# Substitutions in a minibinder against Streptomyces elongation factor Tu

The starting design is an 89-residue minibinder that lays its second and third helices against loops and strands of Streptomyces elongation factor Tu. The target sequence may represent a single domain of that protein.

Target: MENDNVCGKLQIYSVEDRGPTHATCVVRCVGGVARTGHRFTASSAPDSFDENISITLTRIIRYGETVDFVDPPHNAKVDFSGEGVSVLERGVIVVSRTL

Starting design: MTAEEIKRIFEMAIASDGKYSKAEKKLFRSALKDIRLYEAYQAGRGSRENAEELLRDFRDILDYMDAKNRRQKRALRAAIRLIERALAQ

The predicted pose of the binder on its target:
């Protein structure tokens, strides 16, 4: 069996709020497990990732409550922080770094 | 199909022995939790925002569920119709 060490894979459903270094998004977990504190990278194409873009998943909210993680197939409202939040838009996929 | 009938479909699947994988049962438990949130919403407990999140979650579960789980997928479609009607009011 292939080693699937990709931690979390989130698809942006919508950007609910955005500042210069933060964003609140509705996302769907499409692979792995996304956890607060993990760093994510994004790309302009599905199979190409810009390793210079790094944003931190700082909070996950489900049904009005803060939770520690989200896994497939669930959606959640999340907070990201970092300079890279400007690339977030509907359809963008962000992937956590392997540890 | 009523919320009670939907819940029973998932409860019976979860309680079965040897019929479904652990991953399938985990997904059925998620669906069961979601229909209970629908009931809370219908009883006046919960926000419209939570009900909208619930509709998205049911659709995500349905899309994720294996086509072989025909009874459970039919129950999920019924749950989606219940929530859609509730939100249209």
């Amino acid at each position: 069996m292939e080693n699937d060490n990709v931690c979390g894979k989130l698809q942006i459903y919508s950007v609910e709020d955005r500042g210069p270094t933060h964003a609140t998004c509705v996302v769907r977990c499409v692979g792995g497990v996304a956890r607060t504190g993990h760093r994510f990278t994004a790309s302009s194409a599905p199979d190409s990732f810009d390793e210079n873009i790094s944003i931190t998943l700082t909070r996950i909210i489900r049904y009005g409550e803060t939770v520690d993680f989200v896994d497939p197939p669930h959606n959640a409202k999340v907070d990201f922080s970092g300079e890279g939040v400007s690339v977030l838009e509907r359809g963008v996929i962000v992937v956590s770094r392997t540890l | 199909m009523t919320a009670e009938e939907i819940k029973r479909i998932f409860e019976m699947a979860i309680a079965s022995d040897g019929k479904y994988s652990k991953a399938e049962k985990k997904l059925f438990r998620s669906a069961l939790k979601d229909i209970r949130l629908y009931e809370a919403y219908q009883a006046g407990r919960g926000s419209r925002e939570n009900a909208e999140e619930l509709l998205r979650d049911f659709r995500d579960i349905l899309d994720y569920m294996d086509a072989k789980n025909r009874r459970q997928k039919r129950a999920l479609r019924a749950a989606i119709r219940l929530i859609e009607r509730a939100l249209a009011q």

All structures and binding outcomes here are computer predictions, not measurements.

Helix 3 supplies most of the interface. Its Asn50, Glu53 and Leu54 gather around target Tyr63, while Asp57 pairs with target Arg62 and hydrogen bonds to His74 and Asn75. Binder Glu49 and Asp60 form salt bridges with target Lys77 and Arg28, respectively, and binder Tyr64 rests on target Pro72 and Pro73. Helix 2 reaches the same loops, with Lys26 pairing with target Asp71 and Leu37 against target Tyr63.

Each design is built on, and compared with, the best one so far, which I call the parent sequence.

## Design 1: E53L

The model says E53L greatly weakens the interface. Binder Glu53, in helix 3, lies against target Arg62 and Tyr63 and hydrogen bonds to the Tyr63 backbone. A leucine side chain cannot make that bond, which may be why the variant has no reliable placement on the target.

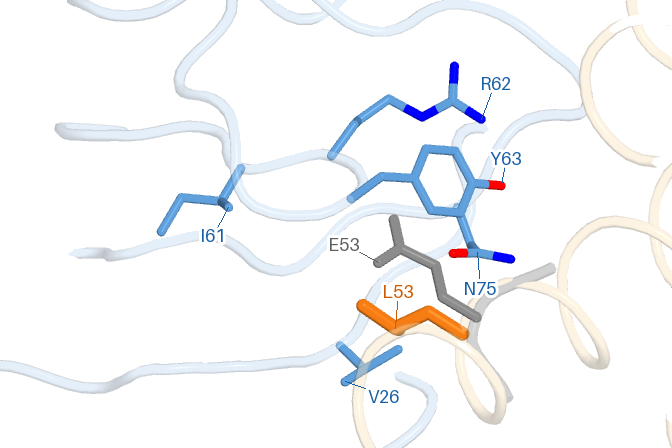
E53L near target Arg62, Tyr63 and Asn75, with the old side chain gray, the new one orange and target residues blue. Throughout, dashed lines are the polar contacts of just the one model drawn; the text goes by what most predictions agree on, which may be fewer bonds.

## Design 2: L54A

L54A is a large predicted regression from the parent sequence. Binder Leu54 sits against target Tyr63, and with alanine no convincing complex emerges. Shortening the side chain probably removes packing, either at the tyrosine or within the binder.

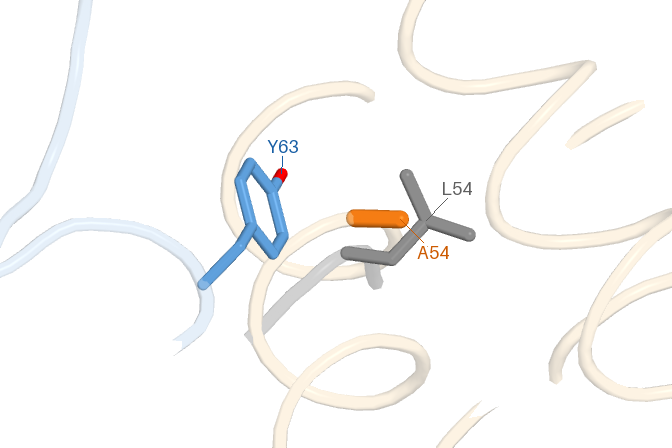
L54A beside target Tyr63, with the variant laid onto the earlier design's pose.

## Design 3: D34H

Once D34H is made, the predicted interaction stays about the same, so the substitution is not kept. Asp34 in helix 2 only grazes target Tyr63, whereas histidine settles against it. Binder Asp57 gains hydrogen bonds to target Tyr63 and the Asn75 backbone but loses its bond to His74, and these changes may cancel.

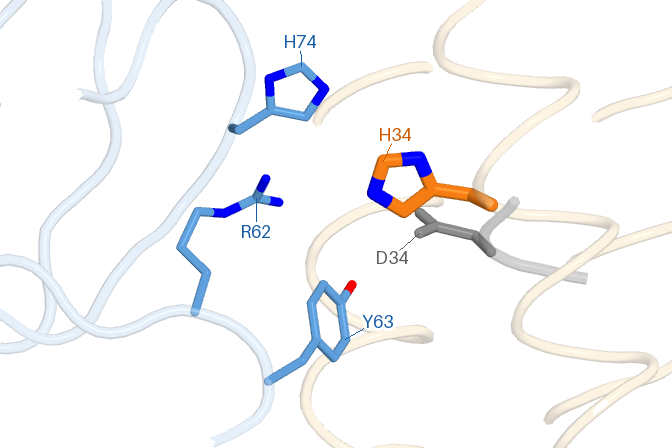
D34H with target Arg62, Tyr63 and His74.

## Design 4: D57I+D63E

The D57I+D63E variant is predicted to be a far worse binder than the parent sequence, and its placement is uncertain. Isoleucine cannot reproduce the polar bonds from binder Asp57 to target Arg62, His74 and Asn75. Binder Asp63 only brushes target Arg28, making D57I the likelier cause, though neither substitution is isolated.

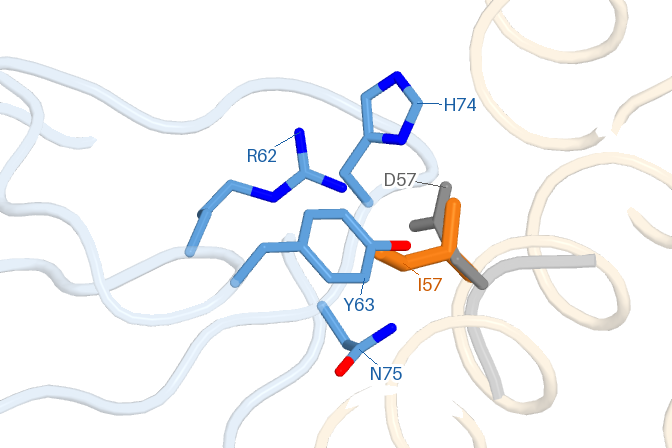
D57I laid onto the earlier design's pose, near target Arg62, His74 and Asn75.

## Design 5: D60A

In the computational screen, D60A is predicted to strengthen binding. Alanine at this helix 3 position gives up the salt bridge to target Arg28 but still nestles against Arg28 and Pro73. Binder Arg56 and Asp57 lose hydrogen bonds to target Asn75, and Asp57 gains one to its backbone.

A salt bridge does not always repay the cost of stripping water from its charges, and a small neutral side chain may fit better here. D60A joins the parent sequence.

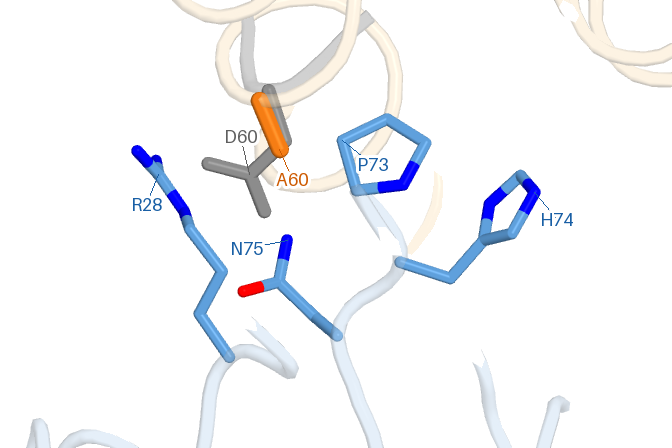
D60A with target Arg28, Pro73 and Asn75.

## Design 6: E53L

With Ala60 in place, the model again says E53L severely weakens the interface. Binder Glu53 still grips the target's Arg62–Tyr63 loop in the parent sequence, and leucine again leaves no dependable binding mode. The need for glutamate seems to hold in both backgrounds.

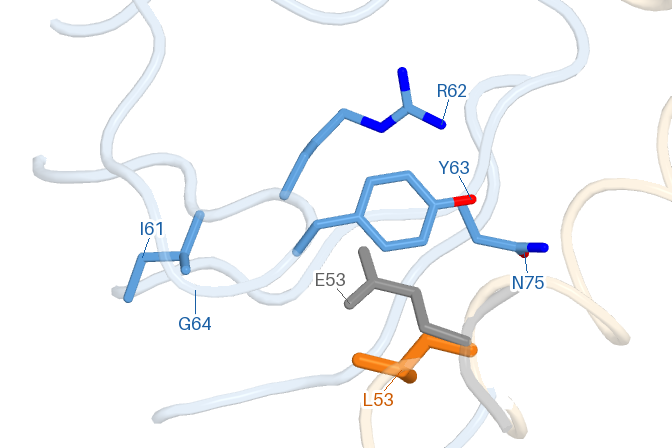
E53L laid onto the earlier design's pose, near target Arg62, Tyr63 and Gly64.

## Design 7: L37Y+D57E

L37Y+D57E is a predicted improvement on the parent sequence. Binder Tyr37 leans on target Tyr63, as leucine does. Binder Glu57 keeps the aspartate's contacts with target Arg62, His74 and the Asn75 backbone, and adds a hydrogen bond to Asn75, plausibly through its longer reach. In helix 2, Asp34 now contacts and hydrogen bonds to target Tyr63, while Ser30 loses its bond to target His74.

This comparison cannot divide the credit. Both substitutions are carried forward alongside D60A.

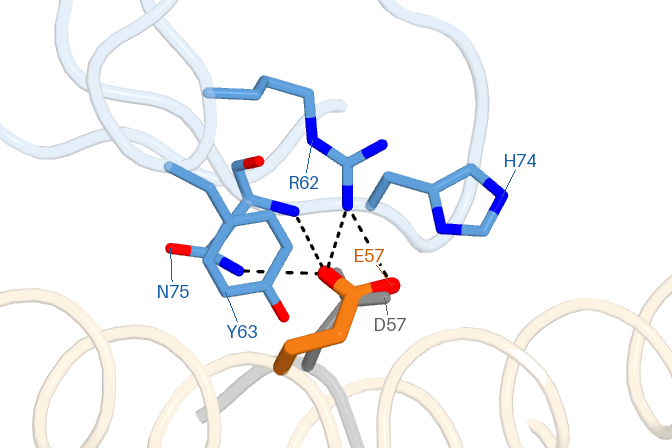
D57E among target Arg62, Tyr63, His74 and Asn75.

## Design 8: A60K

Once A60K is made, the modelled interaction is badly undermined. Binder Ala60 sits against target Arg28, so lysine would bring a long, positive side chain up to another positive charge. Repulsion or crowding could explain why the variant cannot be placed with confidence.

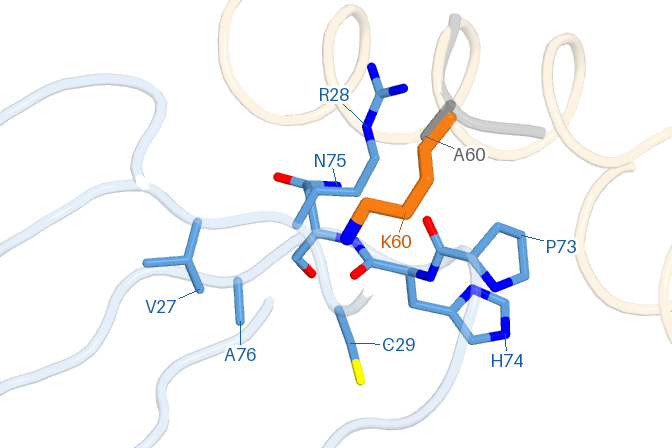
A60K laid onto the earlier design's pose, near target Arg28, Pro73 and Asn75.

## Design 9: N50S

The N50S variant is expected to bind about as well as the parent sequence. Serine at this helix 3 position gives up most of asparagine's contact with target Tyr63. Target Asn75 also trades a hydrogen bond with binder Glu57 for one with the backbone of binder Arg56. The packing at position 50 looks dispensable, but Asn50 stays.

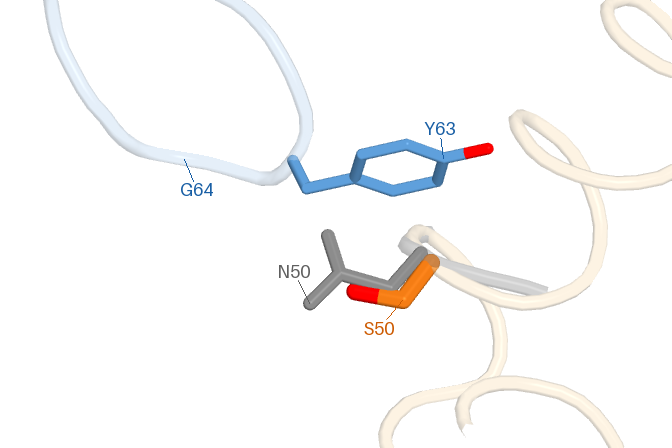
N50S beside target Tyr63 and Gly64.

## Design 10: E57T+D63W

E57T+D63W is predicted to weaken binding sharply. Binder Thr57 hydrogen bonds to target Tyr63 but abandons Arg62, His74 and Asn75. Binder Asp63 forms a salt bridge with target Arg28 in the current parent sequence, whereas tryptophan finds no lasting partner, and binder Ala60 also loses touch with Arg28. New contacts, including a salt bridge from binder Asp34 to target Arg62, apparently cannot make up for losing both acids.

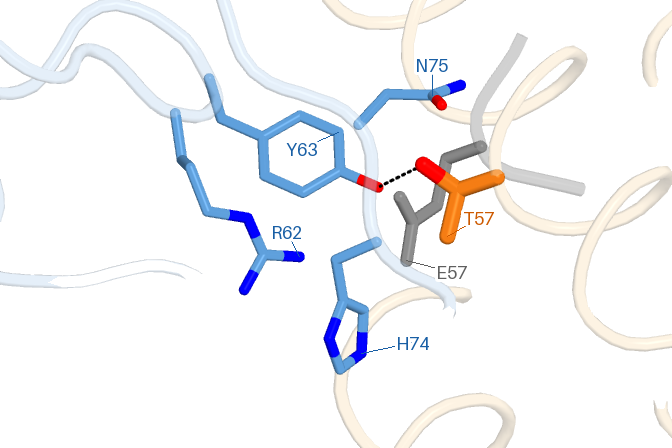
E57T with target Arg62, Tyr63, His74 and Asn75.

## Design 11: Y37K

The model says Y37K weakens the interface. Lysine still reaches target Tyr63 from helix 2, but neighbouring binder Asp34 loses its hydrogen bond and packing there. An aromatic ring at position 37 may organize this patch better than a flexible, charged chain.

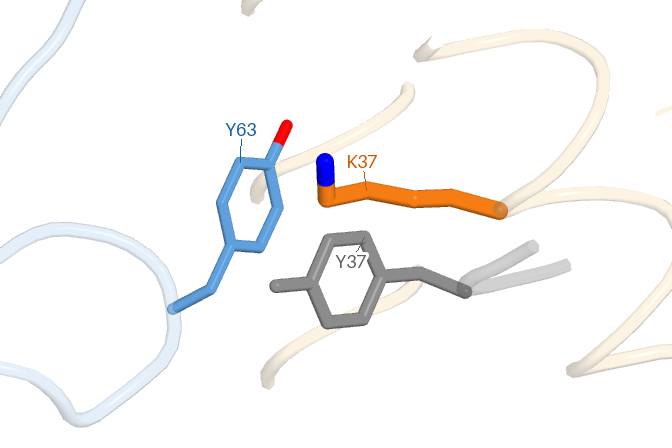
Y37K beside target Tyr63.

## Design 12: D34L+E57D

D34L+E57D is a large predicted step back from the parent sequence. Binder Leu34 touches target Tyr63 without aspartate's hydrogen bond. Binder Asp57 keeps target Arg62 and the Asn75 backbone and gains a bond to Tyr63, but loses His74 and the other Asn75 bond. Either substitution could contribute.

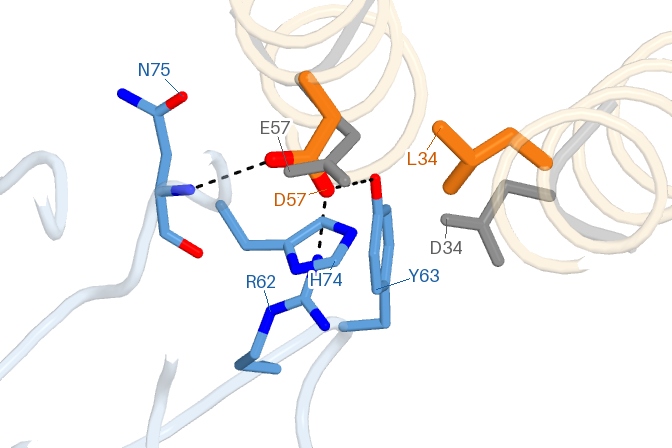
E57D and D34L with target Arg62, Tyr63, His74 and Asn75.

## Design 13: L54I+Y64F

With L54I+Y64F made, the computed interaction is much weaker. Binder Ile54 meets target Tyr63, which Leu54 only skims in this parent sequence, and binder Phe64 covers target Pro72 and Pro73 as tyrosine does. Binder Asp34 loses its packing against Tyr63, but other contacts appear. The contacts do not explain so large a drop.

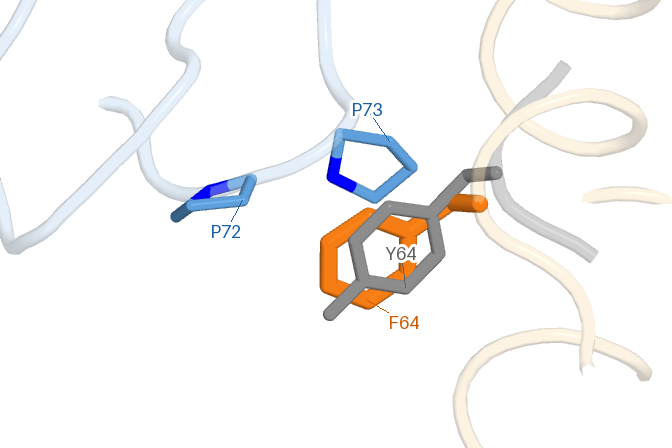
Y64F against target Pro72 and Pro73.

## Design 14: A60P+D63G

The A60P+D63G variant is modelled as a far poorer binder than the parent sequence, with no trustworthy placement. Binder Ala60 and Asp63 both engage target Arg28, and glycine cannot keep the salt bridge. Proline and glycine also tend to destabilize helices, so helix 3 itself may suffer.

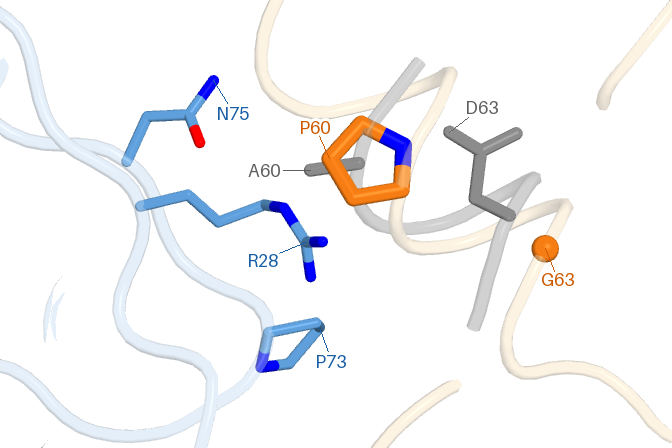
A60P and D63G near target Arg28, Pro73 and Asn75.

## Design 15: I35F+E57D

I35F+E57D is predicted to leave binding roughly unchanged. Position 35 in helix 2 makes no consistent target contact with either side chain. Binder Asp57 keeps glutamate's contacts except for a hydrogen bond to target Asn75, and binder Asp34 loses its bond to target Tyr63. Perhaps in compensation, binder Ile61 meets target Pro73 and His74, and the binder's Arg56 backbone bonds to Asn75. Neither substitution is kept.

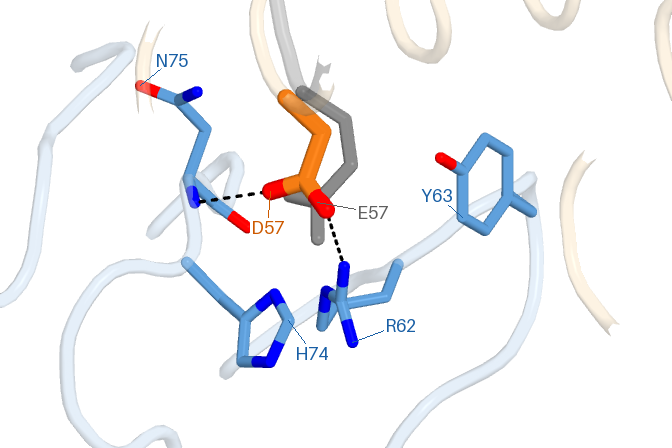
E57D with target Arg62, Tyr63, His74 and Asn75.

## Design 16: E53I+D63W

According to the model, E53I+D63W greatly weakens the interface, and no reliable complex results. These hydrophobic side chains cannot reproduce binder Glu53's bond to the target Tyr63 backbone or binder Asp63's salt bridge to target Arg28. The result echoes E53L, although the two effects cannot be separated.

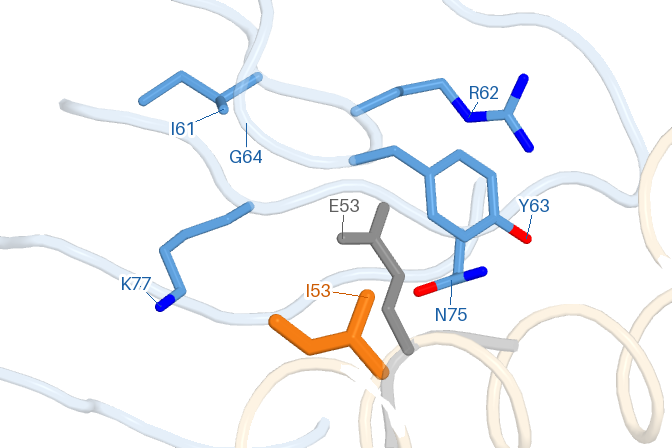
E53I laid onto the earlier design's pose, near target Arg62, Tyr63 and Lys77.

## Design 17: E57D

E57D alone is a large predicted regression from the parent sequence. The shorter acid retains target Arg62, His74 and the Asn75 backbone but drops the other Asn75 bond. Binder Asp34 loses its packing against target Tyr63, while binder Ser30 and Ile61 gain contacts with target His74 and Pro73, respectively.

This isolates a preference for glutamate, possibly for its reach. However, the same substitution is tolerated alongside I35F, and the contacts do not clearly show why.

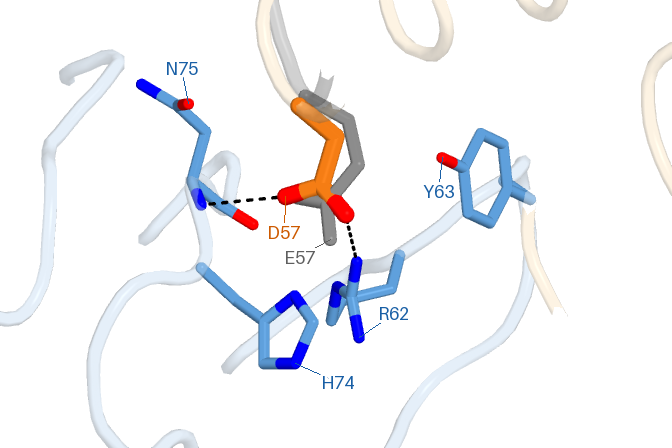
E57D beside target Arg62, Tyr63, His74 and Asn75.

## Design 18: E57Y+A60Y

Once E57Y+A60Y is made, the predicted interaction is severely undermined, and the binder shifts on the target. Binder Tyr57 lies against target Asn75 and Ala76 without glutamate's polar bonds, and position 60 moves from target Arg28 to Tyr13. Binder Arg56 leaves target Val26, and binder Asp63 loses its salt bridge to Arg28. Together, the rings are probably too bulky for the original fit.

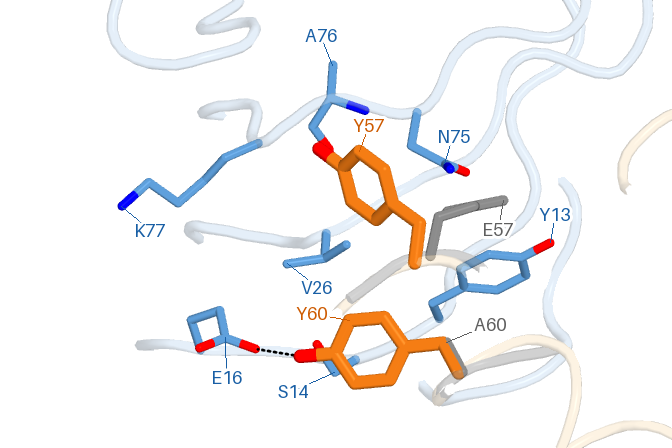
E57Y and A60Y near target Tyr13, Asn75 and Ala76, with the old binder laid onto the new pose.

## The final design: L37Y+D57E+D60A

The best overall is design 7. It is predicted to bind far better than the starting design, and its interface is modelled with confidence.

Final sequence: MTAEEIKRIFEMAIASDGKYSKAEKKLFRSALKDIRYYEAYQAGRGSRENAEELLREFRAILDYMDAKNRRQKRALRAAIRLIERALAQ

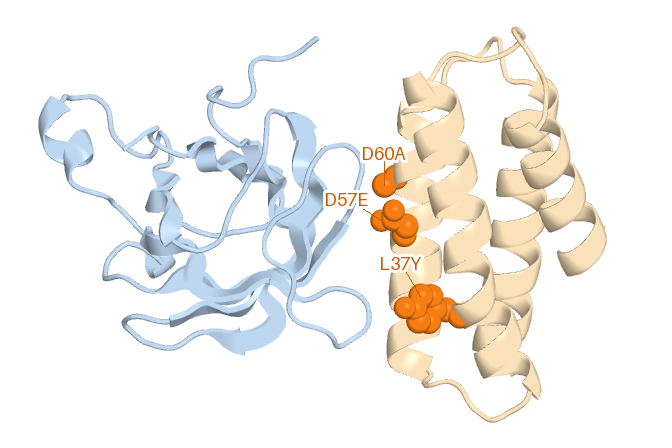
The whole final complex, with the target pale blue, the binder pale orange and the side chains changed by L37Y+D57E+D60A as orange spheres.

## What this target wants from a binder

The predictions favor two acidic anchors on helix 3: Glu53 against the target's Arg62–Tyr63 loop, and Glu57 spanning target Arg62, His74 and Asn75. Opposite target Arg28, they favor a small alanine at binder position 60, with Asp63 supplying the salt bridge a turn away.

Around target Tyr63, the favored binder has Tyr37, a hydrogen-bonding Asp34 and Leu54, while position 50 tolerates serine. It also retains Tyr64 over the target's prolines. Its salt bridges from Lys26 and Glu49 persist, though no substitution tests them.

The predictions argue against hydrophobic replacements for either anchor, lysine at binder position 37 or 60, and alanine at 54. Shortening Glu57 is risky, and bulky or helix-breaking residues at 60 and 63 fare poorly, though they appear only in paired substitutions. Even a conservative pair such as L54I+Y64F can carry a large predicted cost.